# Mutating a minibinder against dTDP-4-dehydrorhamnose 3,5-epimerase

A tryptophan on a β-strand marks this site on dTDP-4-dehydrorhamnose 3,5-epimerase, with a phenylalanine and charged residues nearby. Every structure below, like every gain, loss or tie, was computed rather than measured.

Target: MPFTFQPLEIPEVVLVEARTYGDARGFFKETFKRSAFADHGLPTEFVQDNFSRSARGVLRGLHYQLQPRAQGKLVSVSHGAIFDVAVDIRKGSPTFGRWVGVRLDGEEHKMLWVPEGFAHGFAALSDATDVAYKVTREYAPEADRGLRWDDPTLSIDWPIDQPILSEKDRGHPALADAENNFTYGGSEA

Starting binder, 63 residues: MRVEVSKKGENVVIRLFGPDIVVFFGLNPKTKEGREWLRRVLSAKDEATREEIRRKLEEALSR

Predicted complex (target, then binder):
Amino acid sequence: MPFTFQPLEIPEVVLVEARTYGDARGFFKETFKRSAFADHGLPTEFVQDNFSRSARGVLRGLHYQLQPRAQGKLVSVSHGAIFDVAVDIRKGSPTFGRWVGVRLDGEEHKMLWVPEGFAHGFAALSDATDVAYKVTREYAPEADRGLRWDDPTLSIDWPIDQPILSEKDRGHPALADAENNFTYGGSEA
Amino acid sequence: MRVEVSKKGENVVIRLFGPDIVVFFGLNPKTKEGREWLRRVLSAKDEATREEIRRKLEEALSR
């Protein structure tokens, strides 16, 4: 099995572990395989790949795109470590306004599937932190939205005290004030 | 599995430190929705983990 899939405490958010094949030279792994993802009901059509490098203490997020430009994201770390967070923003969901956060690093070969209807962000935990992610729809600036990282209703337990944020990310509204056109469609959401 | 629970505002944060995964999540235990979600989370855990989460939650709420 080239991958294992583990639903998290919000089960639409899925931890994906890639099997590694190692020897004295290093390792090989598959980082995406269409058939394996299809077999586990995850998306198979990713249309844009992104890469970022962040310094320790950088926080990027929380980001989403409105429908019909909603993005699912497969997030991985190639160097360093992050605390990776998904926030359920599907109105009517049994976990609306709740979040899960998971540590990802380049040594354990785990990735996070963040579905449509979730806001996403991460905090960089290492001096050079390299994050790659695949998305299901291209960047759409007209649909791009965010939530404030420190929304007191969300109460996300970020493992950094004074994050380094872009001006844009500093300016995001709380969930209660944000533009949000996601609705929960039952167990299939 | 090592469990930590702490208050943060009206929520509690539950931190799970497993051998293969470190995952945190937060809920409001005073709401029906928070208690229902906690029940669903606990139903997916083994008995030792459920007992530890409950014990740590009681400790955090008694402070």

The binder's third strand paired with the target's backbone at G101 and R103. Its first two strands reached the target's S155–D157 loop, and its first helix lay against target E9. Each design mutated the current lead, initially this starting binder.

## L16N and F24I

The L16N/F24I variant was predicted to bind far worse than the starting binder. In strand 3, F24 had rested against target F83, W99 and D157, while L16 in strand 2 only grazed target E9. The variant could not be placed reliably, so blaming the missing ring remained an inference.

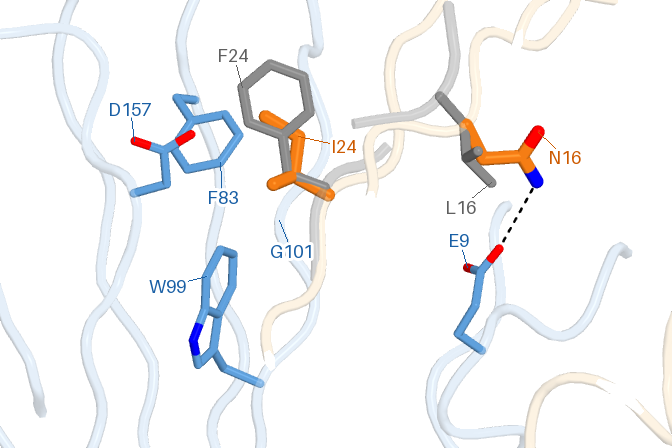
F24I and L16N near target E9, F83 and W99, with old side chains gray, new ones orange and target residues blue. These views use one predicted model apiece and draw its polar contacts as dashes; some don't hold up in repeat predictions, and the text doesn't count them.

## I21T and W37F

Predicted affinity rose with I21T and W37F, making this the current lead. Loop residue 21 kept touching target L15 and traded V102 for K110. On the helix, F37 retained tryptophan's contacts with target E9, I10, T95 and R98 but could not hydrogen-bond to E9's backbone. That bond appeared dispensable, although neither mutation could be credited alone.

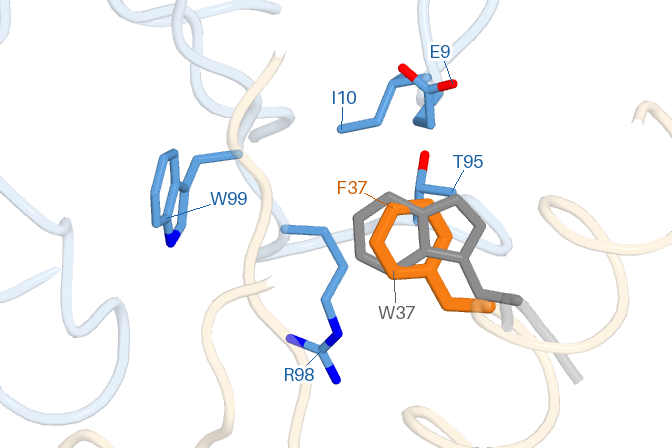
W37F beside target E9, I10, T95 and R98.

## V23M and R40K

The binder bearing V23M and R40K fell far short of the current lead in predicted binding. V23 in strand 3 had nestled against target L8 and V102, and helical R40 against P94. No dependable complex emerged. Methionine may have been too long, or a poorer strand former than valine.

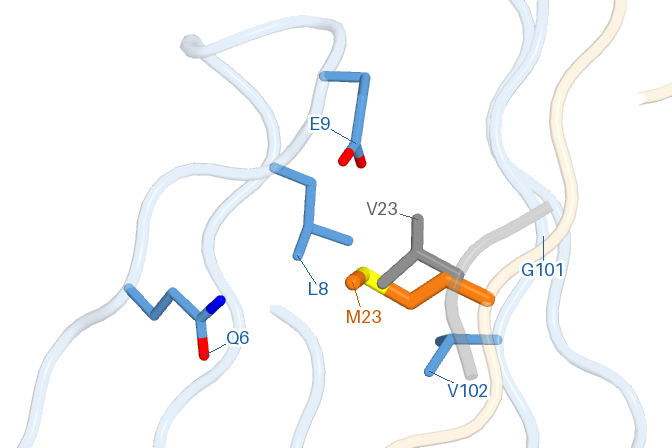
V23M near target L8, E9 and V102.

## D20E and F37L

The computed effect of D20E with F37L was strongly negative. Loop residue 20 kept its backbone hydrogen bond to target K110 but lost the salt bridge, while also escaping the like charge of target E17. L37 still touched target T95 and R98 but no longer E9 or I10, suggesting that a ring spanned this patch better.

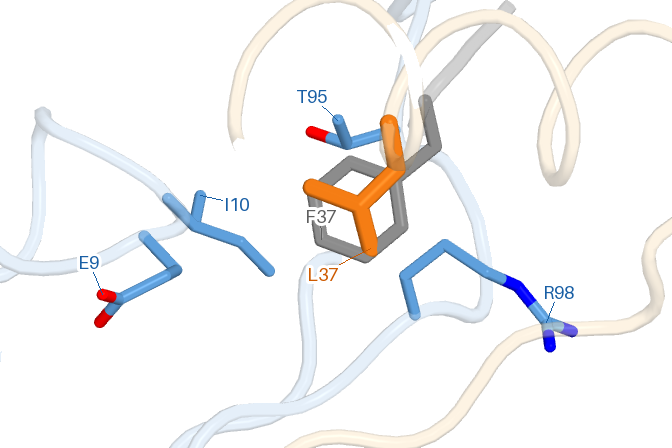
F37L beside target E9, I10, T95 and R98.

## V13A, D20E and G26A

Following V13A, D20E and G26A, the modelled complex was far less stable, with no trustworthy arrangement. V13 in strand 2 had covered target W99 and D157, and alanine offered less nonpolar surface. G26 in strand 3 had only skimmed target R98 and W99. D20E had now appeared in two setbacks, but never alone.

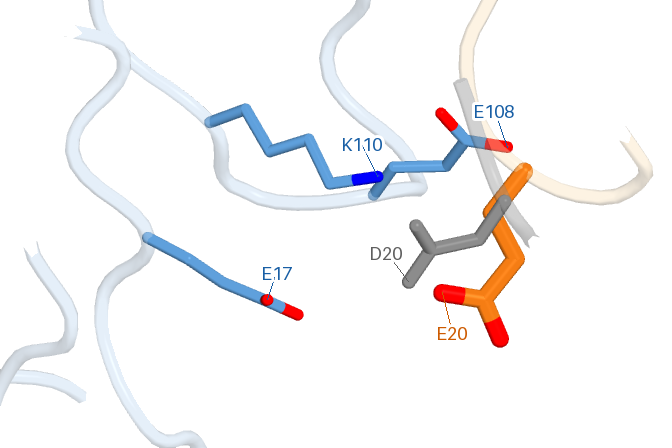
D20E near target E17, E108 and K110.

## N11V, L16R and F24L

The N11V/L16R/F24L variant's predicted binding lagged far behind the current lead's, and its position was uncertain. Valine could not reproduce the hydrogen bonds from N11, in strand 2, to target S155 and the T153 backbone. Arginine put a charge where L16 had touched target E9, and leucine removed the ring beside target F83 and W99.

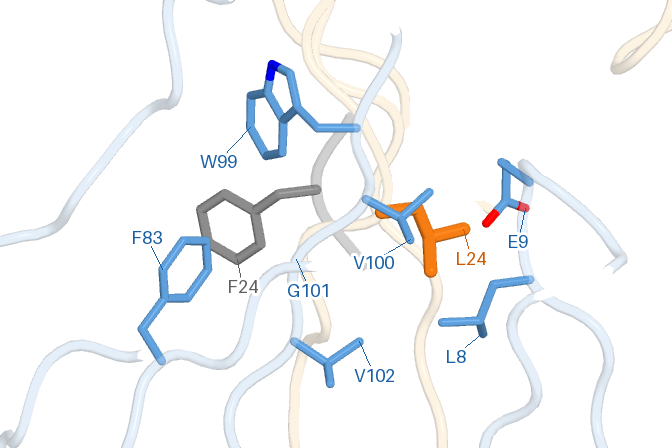
F24L near target F83, W99 and G101, with the variant laid onto the earlier pose.

## K8L, V13R and G26D

Affinity was predicted to drop steeply with K8L, V13R and G26D. K8 in strand 1 had lain along target S155–D157, hydrogen-bonding to the I156 backbone. Leucine lacked its amino group, and the other mutations introduced charges near target W99. Without a credible docked structure, these remained possible causes only.

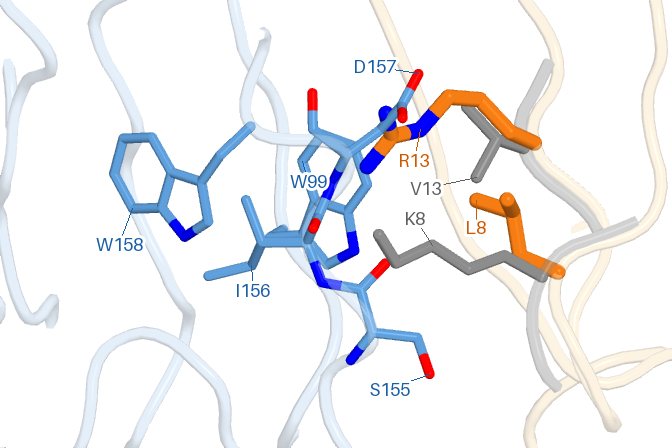
V13R and K8L near target W99, S155, I156 and D157, superimposed on the earlier pose.

## V22P, F24D and F25G

The binder carrying V22P, F24D and F25G was computed to bind far more weakly and had no convincing placement. The mutations stripped away F24's contacts with target F83 and W99, and F25's with E9 and V100. Proline lacks a backbone NH and glycine is very flexible, so strand 3 itself may have suffered.

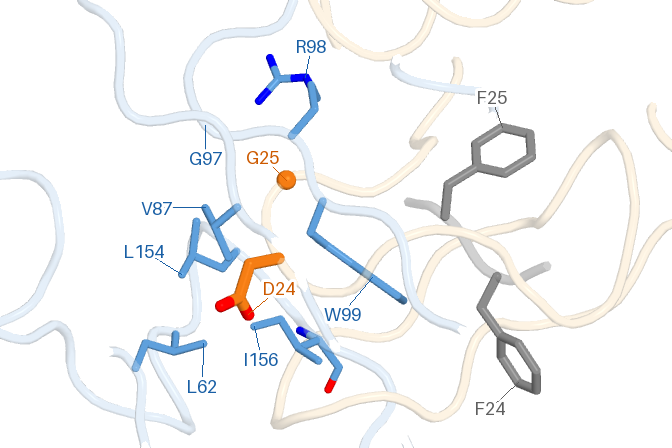
F24D and F25G, overlaid on the earlier pose, with target R98, W99 and L154 among the residues drawn.

## V23N, G26N and A44R

Together, V23N, G26N and A44R improved predicted binding and became the current lead. Where glycine had offered little, N26 leaned against target W99 and hydrogen-bonded to the backbones of W99 and L154. A small amide suits such exposed backbone groups. N23 exchanged contact with target L8 for a hydrogen bond to E9, while helical R44 only brushed target L8, E9 and P11.

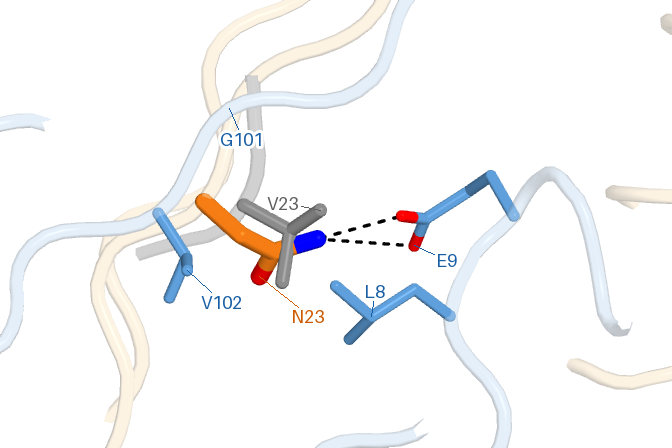
V23N near target L8, E9 and V102.

## K8S and N26F

After K8S and N26F, the complex was predicted to be much less stable, and its geometry was unresolved. Serine was probably too short to reach the target I156 backbone as K8 had. Phenylalanine could not supply N26's side-chain hydrogen bonds to target W99 and L154.

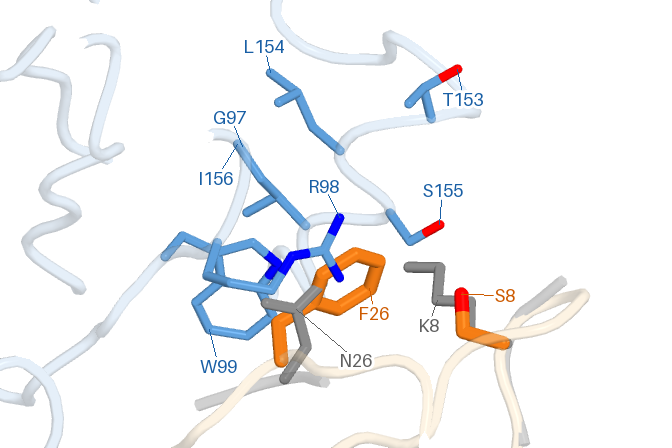
N26F and K8S near target W99, L154, S155 and I156, placed on the earlier pose.

## F24I and N26L

In predicted binding, the F24I/N26L variant badly trailed the current lead. I24 still touched target F83 and W99 and paired with G101. L26 met target W99 and S155 but lost asparagine's hydrogen bonds. The binder shifted, and its V13 left target W99, so nonpolar contact alone seemed insufficient to hold it in place.

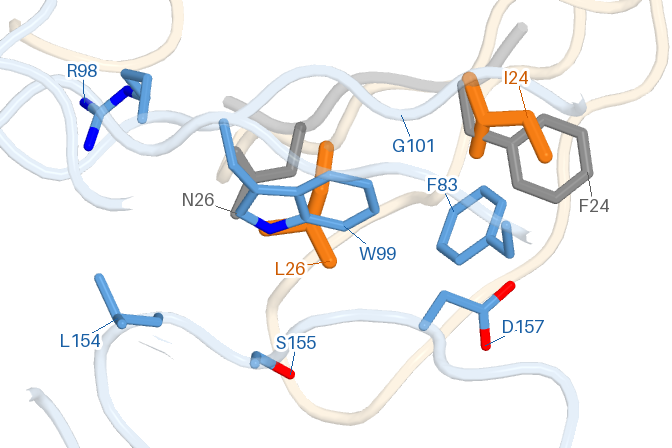
F24I and N26L beside target F83, W99, L154 and S155.

## V13L and F24M

Computed affinity was lower with V13L and F24M. Both residues kept their predecessors' partners, including target W99, and M24 also reached target D157. Elsewhere, binder K8 lost its hold on target S155 and I156, and binder D20 lost its bond to target K110 and approached acidic E17 and E108. The cost may have come from these indirect changes.

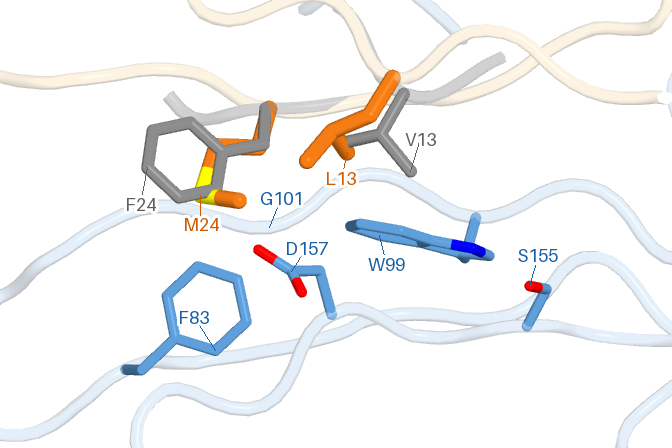
F24M and V13L around target F83, W99 and D157.

## V22D and N23V

The binder with V22D and N23V outperformed the current lead in predicted binding and replaced it. Restoring V23 recovered contact with target L8 but gave up those with E9 and V102. D22 only skirted target G101–R103, losing valine's backbone pairing with R103. An acid might complement that arginine, but no salt bridge appeared, and the contacts did not clearly explain the gain.

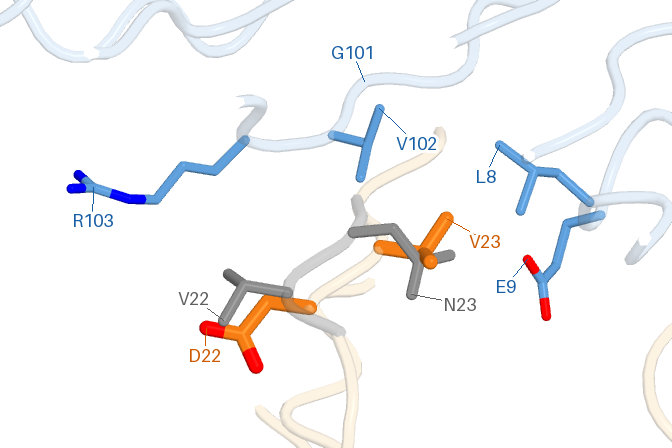
N23V and V22D near target L8, E9, V102 and R103.

## F25M and K45Q

Combining F25M with K45Q was strongly unfavorable for computed binding. M25 kept contact with target E9 but lost V100, and neutral Q45 gave up the loop lysine's salt bridge to E9. A new salt bridge from binder K8 to target D157 apparently could not compensate.

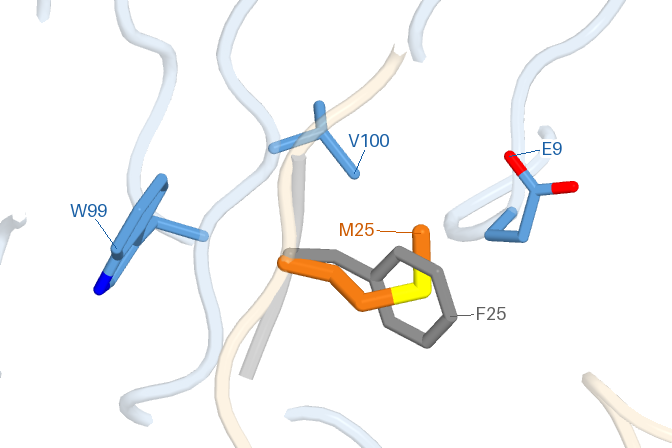
F25M beside target E9, W99 and V100.

## K8R, V13I and E33W

Following K8R, V13I and E33W, the modelled complex was much less stable. R8 formed a salt bridge with target D157, I13 kept valine's partners, and helical W33 settled against target P94, which glutamate had hardly reached. However, binder R15 lost its own bridge to D157, and binder T21 left target L15. The arginines may have competed, though that hardly explained so large a drop.

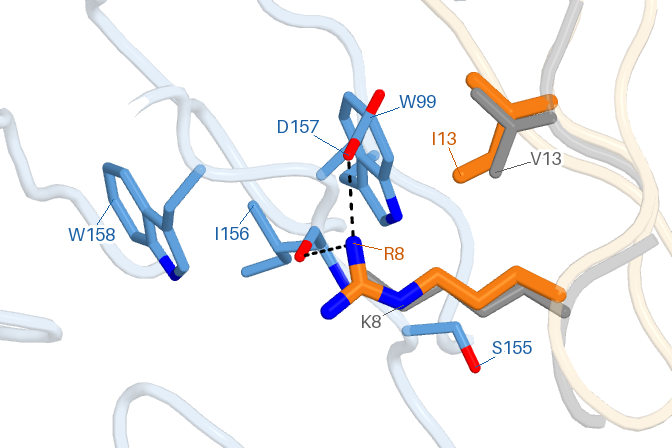
K8R and V13I near target W99, I156 and D157.

## L27D and V41K

The L27D/V41K variant was predicted to bind far less well than the current lead. In strand 3, D27 turned a glancing contact with target R98 into a salt bridge, and helical K41 added a hydrogen bond to the target E9 backbone. Meanwhile, binder N11 lost target R98, binder F37 lost I10, and binder R44 lost its bond to L8. The new charges may have displaced better interactions.

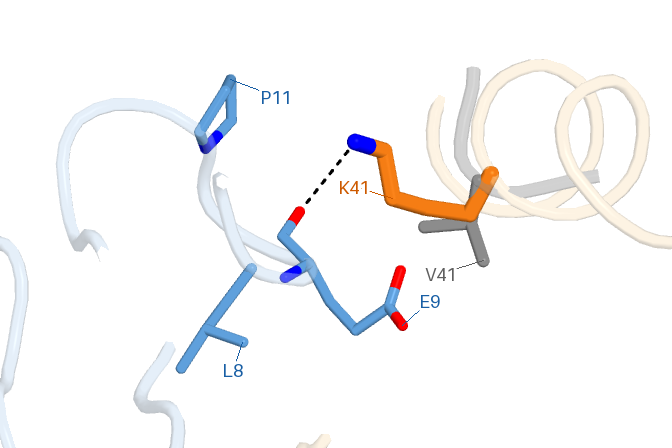
V41K beside target L8, E9 and P11.

## The final design

The best design came from the V22D/N23V step and was predicted to bind far better than the starting binder, with a confidently modelled interface. It carried I21T, V22D, G26N, W37F and A44R, with valine restored at position 23.

Final binder: MRVEVSKKGENVVIRLFGPDTDVFFNLNPKTKEGREFLRRVLSRKDEATREEIRRKLEEALSR

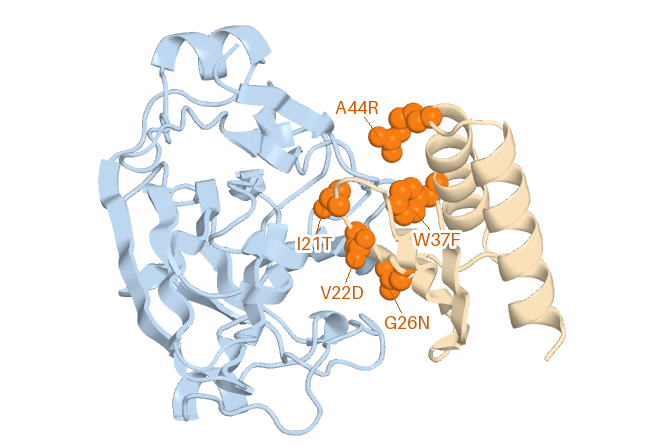
The final complex, with the target pale blue, the binder pale orange and changed side chains as orange spheres.

## What the target wants

The predictions favored a binder strand paired with target G101, carrying F24 against target F83 and W99 and F25 against V100. Alongside them, they favored compact valines at binder positions 13 and 23, and asparagine at 26 to hydrogen-bond with the target's W99 and L154 backbones.

Around this core, the favored binder used K8, N11 and R15 for polar contacts with the target's T153–D157 loop, and D20 and T21 near target K110 and L15. It surrounded target E9 with aromatic F37, nonpolar V41 and basic R44 and K45.

The predictions argued against removing the rings at binder positions 24, 25 or 37, placing nonpolar side chains at 26, or adding salt bridges at the expense of existing contacts. Because mutations always came in groups, these preferences describe combinations more securely than single residues.